The starting design is a 79-residue minibinder that lays two helices against its target, a STAS-like domain-containing protein from Pseudomonadota, at a site made largely of loops.

Target sequence: MKTISIANNFTKYPGGRYRKHGKGSGEEFRDVWLIPALQNNEQLTIELDGTAGYSSSFLEEAFGGLVRKGFKKDLVHRLIKFKANGPFRAYETMIWNYVDASPTETLRQS

Starting design: SLYSEKQIERLVMALNQFPNKYEGQLTEKIEQALNTLSVKVAQGEIPFEDLKREFRKVFIEEGAPRLLAVAISLLNAAQ

Co-folded model of the target and the binder:
């Protein structure tokens, strides 16, 4: 079981969706932190507090992008946990909405 | 840095919240500009007036003058 702080271990200033638009993207967080944990079947607790907030594009790419990459929704729910306080709790709700709404095991997206 | 730590926090928060509020209403070019400029603000690499100028350029090019007015008001308040 491992706990990371996005603010301390990744960035205080999360960016947008893709790496090509700058550091701190949802794509980068997904690929560097989330995918390795899921591939190793490791539980990861993510502390959301301490950043300058999150764009919807960041959250959707980081977490909905896991399902698009082929990870099953039940696996994501089992292995990914959150710590969030105050206004940051709304981001946790957004994340799970994106994961649950993502198309399951689609080999191609147009 | 061109900004204090508090200014960076407020400006980046504003740049993140704007696309959340207008999800689905922003063109890809506007979203790319928000991402790029957010990074420059966090690094202290863009003066505030240049930030607003870049917003004007991309929002006008994309035909979104009403959203530009909202974005500029938000940036002015966050500064």
């Amino acid at each position: 079981m491992k706990t990371i702080s996005i603010a301390n271990n990744f960035t205080k200033y999360p960016g947008g969706r893709y790496r090509k638009h700058g550091k701190g993207s949802g794509e980068e967080f997904r690929d560097v932190w989330l995918i390795p944990a899921l591939q190793n079947n490791e539980q990861l607790t993510i502390e959301l507090d301490g950043t300058a907030g999150y764009s919807s594009s960041f959250l959707e790419e980081a977490f909905g992008g896991l399902v698009r990459k082929g990870f099953k929704k039940d696996l994501v729910h089992r292995l990914i946990k959150f710590k969030a306080n105050g206004p940051f709790r709304a981001y946790e709700t957004m994340i799970w909405n994106y994961v649950d709404a993502s198309p399951t095991e689609t080999l191609r997206q147009s | 840095s061109l900004y204090s730590e508090k200014q960076i926090e407020r400006l980046v928060m504003a740049l993140n919240q704007f696309p959340n509020k207008y999800e689905g209403q922003l063109t890809e070019k506007i979203e790319q500009a928000l991402n790029t400029l957010s990074v420059k603000v966090a690094q202290g690499e863009i003066p505030f007036e240049d930030l607003k100028r870049e917003f004007r350029k991309v929002f006008i090019e994309e035909g979104a003058p009403r959203l530009l007015a909202v974005a500029i008001s938000l940036l002015n308040a966050a500064q």

Along the binder's first helix, Ile8, Val12, Met13, Asn16 and Asn20 follow a path from the target's Tyr13 and Pro14 across its Ala52 to Ser56 segment. Glu23, in the following loop, hydrogen-bonds to target Tyr98. On the second helix, Gln32, Asn35, Val39 and Ala42 cover a patch formed by the target's Tyr13, Gly16, His21 and Gly22. Nothing here is measured; all structures and binding effects are computational predictions.

The first design makes the replacement Val12Tyr in the first helix, where valine nestles against target Tyr13 and Ala52. So edited, the binder is predicted to bind much less strongly. The complex cannot be modelled reliably, but a plausible reason is that the ring is too large for the space valine fills.

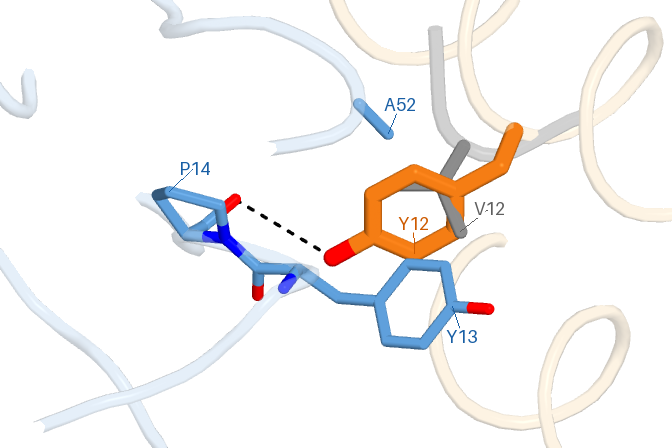
Val12Tyr beside target Tyr13, Pro14 and Ala52, with the old side chain in gray, the new one in orange and target residues in blue. Throughout, dashed lines are the polar contacts of just the one model drawn; the text counts only contacts that most of the models share.

Next door, Met13His replaces a methionine lying against target Ala52 and Gly53. The replacement weakens predicted binding. With no dependable structure, one can only infer that polar histidine is a poor substitute for methionine's nonpolar contact.

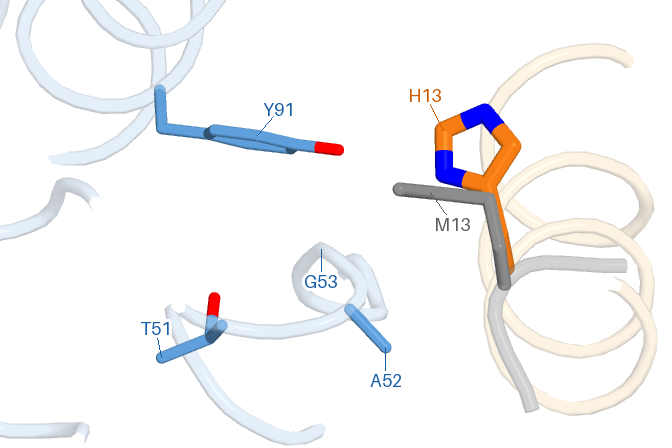
Met13His with target Thr51, Ala52, Gly53 and Tyr91.

Ile8Lys alters a first-helix residue that rests on target Tyr13. The variant's computed affinity is roughly maintained, and the starting design remains the running best. Lysine still lies against the tyrosine, probably using its hydrocarbon stem as isoleucine's stand-in, and binder Glu5 gains a hydrogen bond to the same residue.

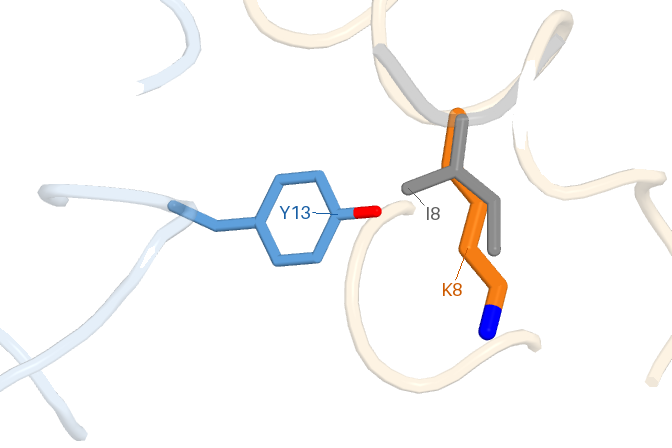
Ile8Lys with target Tyr13.

Glu5Val lies near the start of that helix, where the glutamate only grazes target Tyr13. Engineered into the running best, it is expected to loosen binding greatly. The variant's placement is uncertain, and so faint an original contact does not explain the loss.

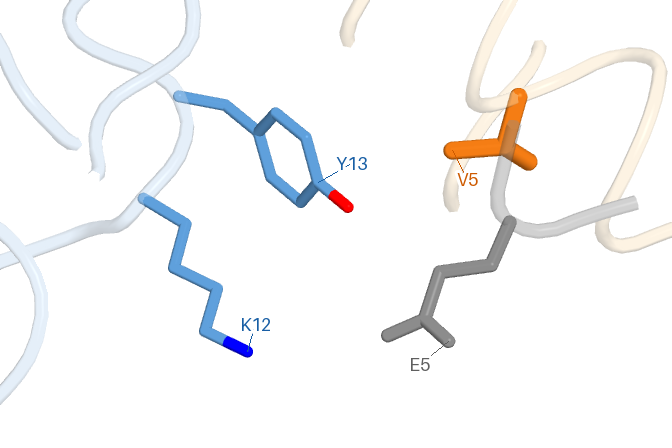
Glu5Val, laid onto the earlier design's pose, with target Lys12 and Tyr13.

On the second helix, Gln32Asp replaces a glutamine that leans on target His21. As far as predicted binding goes, it is beneficial, and this design becomes the running best. The aspartate forms a salt bridge with target Lys20 and a hydrogen bond to His21, suggesting that a short, negatively charged side chain complements this basic patch better than a neutral amide.

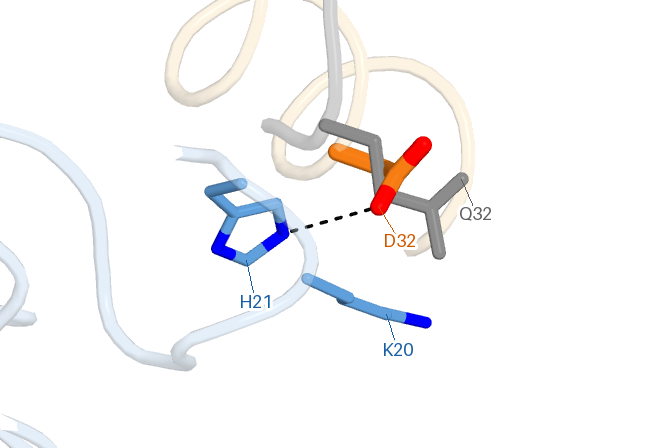
Gln32Asp with target Lys20 and His21.

Asn16Thr changes a first-helix asparagine that hydrogen-bonds to the backbone of target Ala52 and Gly53 and sits against Tyr54 and Ser55. Relative to the running best, the design is predicted to be a far poorer binder. No trustworthy arrangement emerges; threonine, shorter and branched, probably cannot reach the backbone groups that the amide engages.

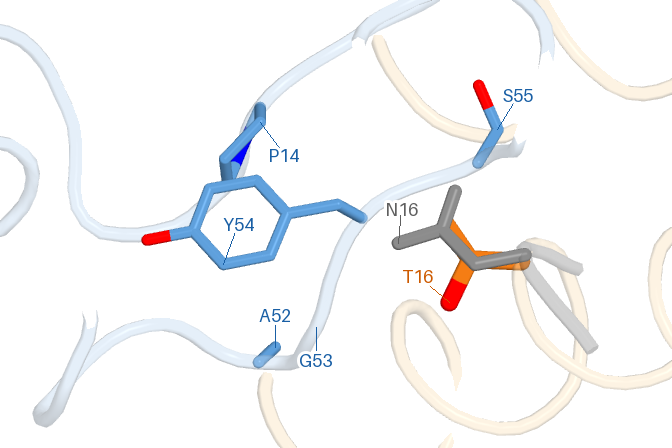
Asn16Thr with target Pro14 and Ala52 to Ser55.

Asn35Leu puts a hydrocarbon in place of a second-helix amide touching target Gly16 and His21. With this replacement, the binder is expected to bind less strongly. Leucine keeps only the Gly16 contact, and binder Asn16 loses its hold on target Ala52, Gly53 and Tyr54. These losses apparently outweigh a new hydrogen bond from binder Gln17 to target Tyr91 and added contact between binder Asp32 and target His21.

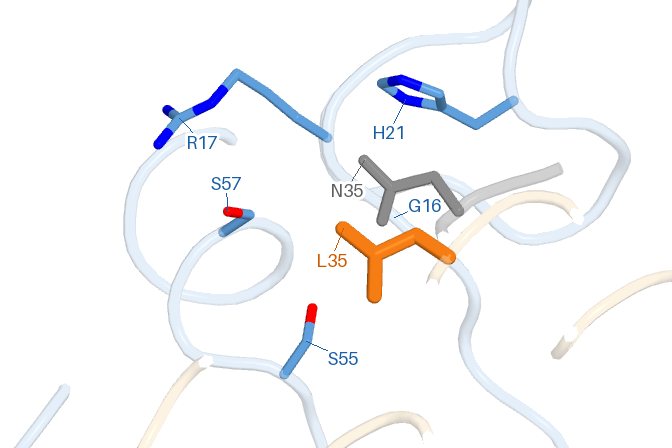
Asn35Leu with target Gly16, Arg17, His21, Ser55 and Ser57.

Met13Phe returns to the methionine beside target Ala52 and Gly53. It improves predicted binding and joins Asp32 in the running best. Phenylalanine covers the same residues, while binder Gln17 gains a hydrogen bond to target Tyr91. In this arrangement, a rigid nonpolar ring may sit better on the small loop residues than a flexible chain does.

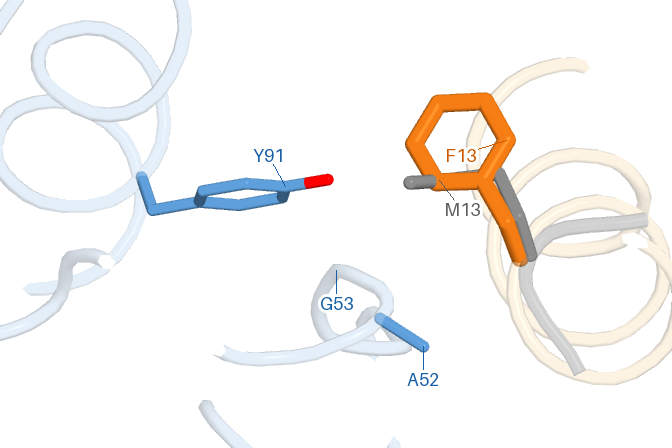
Met13Phe with target Ala52, Gly53 and Tyr91.

Thr36Trp enlarges a second-helix residue that just brushes target His21. The variant's modelled affinity decreases sharply. Tryptophan does settle against the histidine and no other contact is lost, so the contacts leave this result unexplained.

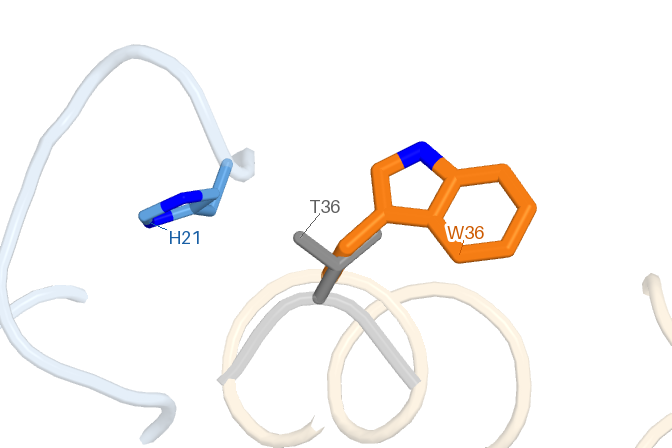
Thr36Trp with target His21.

Glu9Leu replaces a first-helix glutamate resting against target Tyr13. Built into the running best, it loosens predicted binding. Leucine keeps that contact and also reaches target Ala52, but binder Val39 parts from target His21. The added nonpolar contact may not repay the missing charge or a small shift of the second helix.

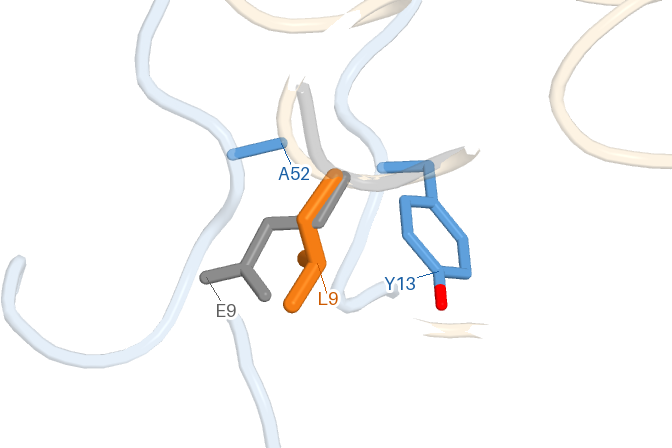
Glu9Leu with target Tyr13 and Ala52.

Asn16Gly removes a side chain that now hydrogen-bonds to the backbone of target Pro14, Ala52 and Gly53 and lies along Tyr54 and Ser55. For binding, it is computed to be highly detrimental. Glycine scarcely reaches Ser55, and the links from binder Gln17 to target Tyr91 and from binder Val39 to target His21 disappear. Taken with the threonine design, this points to the asparagine amide as an anchor.

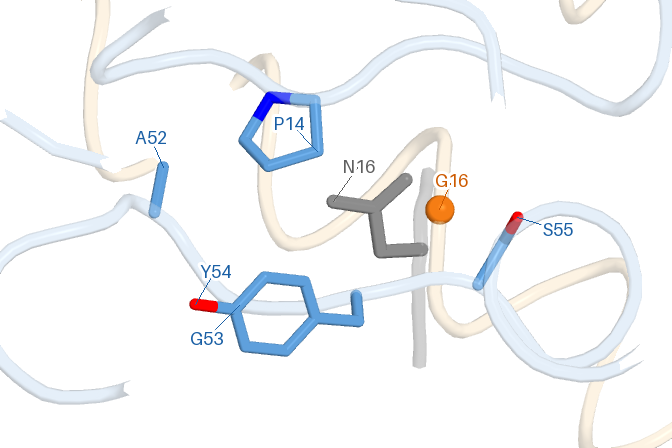
Asn16Gly with target Pro14 and Ala52 to Ser55.

Val12Tyr comes up again, now alongside Phe13 and Asp32, with the valine still against target Tyr13 and Ala52. Compared with the running best, it makes a much poorer binder in the prediction. The new tyrosine hydrogen-bonds to the backbone of target Tyr13, Pro14 and Gly15. However, binder Phe13 comes away from target Ala52 and Gly53, and binder Asn16 loses its bond to Pro14. The bulky ring seems to make its own contacts at its neighbours' expense.

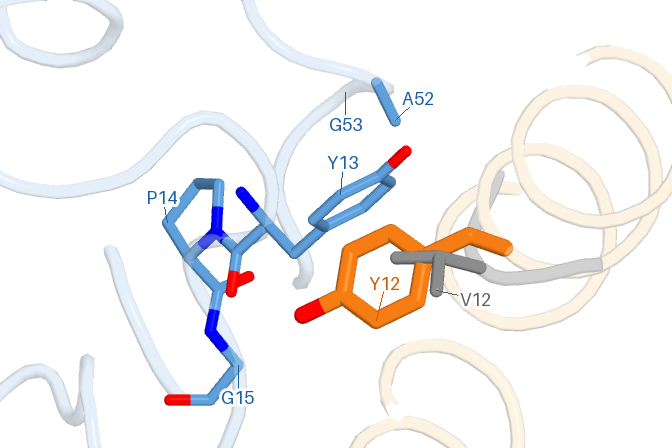
Val12Tyr with target Tyr13, Pro14, Gly15, Ala52 and Gly53.

Ile8Trp places a large aromatic ring where isoleucine meets target Tyr13. Edited this way, the binder is predicted to bind far less strongly. Its position on the target is unresolved. Since slender, flexible lysine is tolerated here, rigid bulk is the likelier problem than the loss of isoleucine itself.

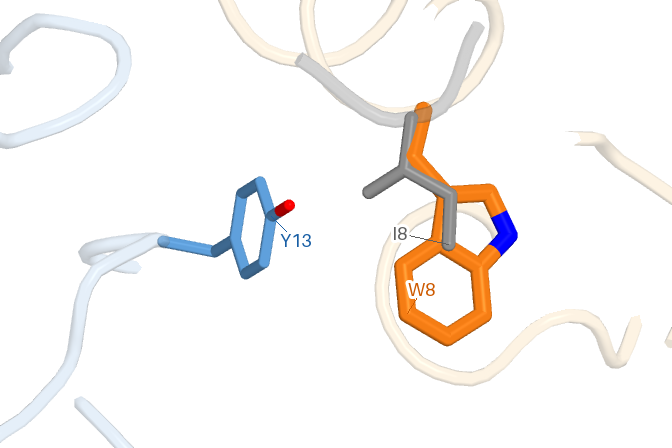
Ile8Trp with target Tyr13.

Asn20Phe replaces a first-helix asparagine that lies against target Ser55 and Ser56, hydrogen-bonding to the backbone of Tyr54 and to both backbone and side chain of Ser56. The replacement greatly weakens modelled binding. The ring touches all these residues plus target Tyr91 and Met94, but the hydrogen bonds are gone, as is binder Val39's contact with target His21. Covering polar groups without offering them a partner probably costs more than the broader contact returns.

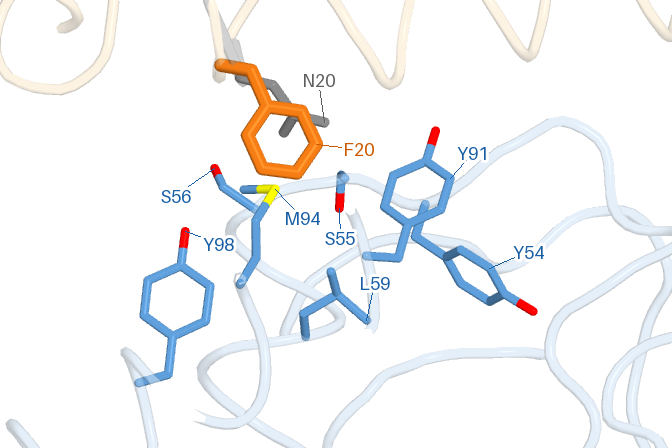
Asn20Phe with target Tyr54, Ser55, Ser56, Leu59, Tyr91, Met94 and Tyr98.

Pro19Gln, late in the first helix, replaces a proline in only glancing contact with target Ser56. The variant's predicted affinity increases greatly, and it becomes the running best. Glutamine hydrogen-bonds to target Ser56 and Ser57, including the latter's backbone. Binder Glu31 gains a salt bridge with target Arg17 and a hydrogen bond to Ser57, and binder Glu23 meets Ser56. In exchange, binder Phe13 leaves target Gly53, and binder Asn16 gives up its bonds to target Pro14 and Gly53. A longer polar side chain, perhaps helped by relief of proline's backbone constraint, appears to draw the binder toward the serines.

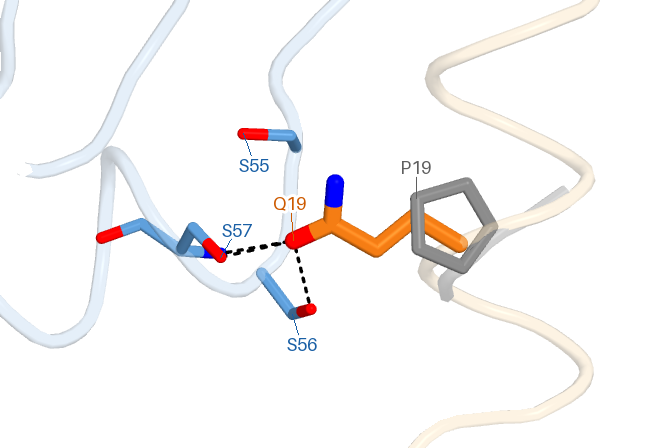
Pro19Gln with target Ser55, Ser56 and Ser57.

Phe13His swaps one ring for another where phenylalanine now rests on target Ala52 alone. Introduced into the running best, it roughly preserves predicted binding and is not carried forward. Histidine only skims target Ala52, Gly53 and Tyr91. Because histidine is unfavorable here in the starting design, the position may matter less once the interface extends further over the serines.

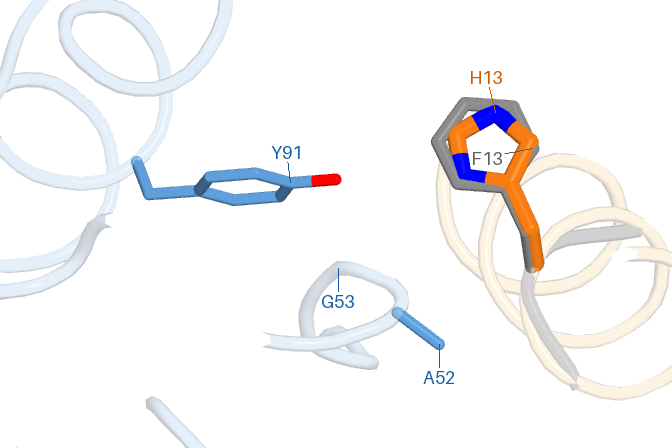
Phe13His with target Ala52, Gly53 and Tyr91.

The best design overall is Met13Phe/Pro19Gln/Gln32Asp. Its interface is modelled with confidence, and it is predicted to bind far better than the starting design.

Final sequence: SLYSEKQIERLVFALNQFQNKYEGQLTEKIEDALNTLSVKVAQGEIPFEDLKREFRKVFIEEGAPRLLAVAISLLNAAQ

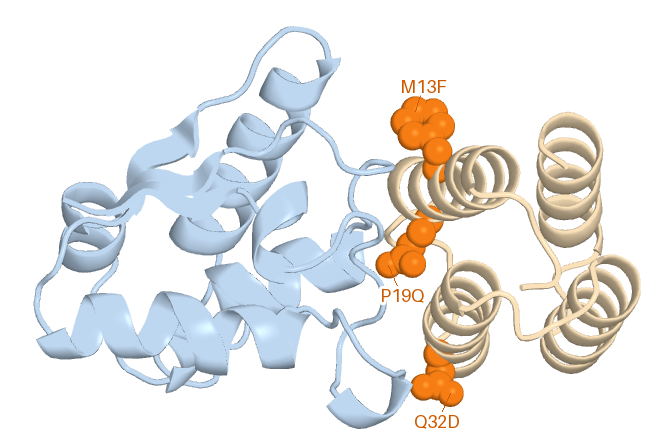
The whole final complex, with the target in pale blue, the binder in pale orange and the side chains of Met13Phe/Pro19Gln/Gln32Asp as orange spheres.

For this target, the predictions favor a polar centre: amide side chains at binder positions 16, 19 and 20 that hydrogen-bond to the backbone and serines of the target's Ala52 to Ser57 stretch. Acidic residues complement it, with Asp32 facing target Lys20 and His21. Binder Glu31 also pairs with target Arg17, and binder Glu23 with target Tyr98, although neither is tested by replacement. Around target Tyr13 and Ala52, the predictions favor a compact valine at binder position 12 and isoleucine or lysine at 8. Phenylalanine suits position 13, though histidine does about as well once Gln19 is present.

They disfavor large aromatic rings at binder positions 8, 12, 20 and 36, loss of the amide at 16, and nonpolar replacements for Glu5, Glu9 or Asn35. Touching more of the target is not enough: the favored side chains match its polar groups and fit the space available.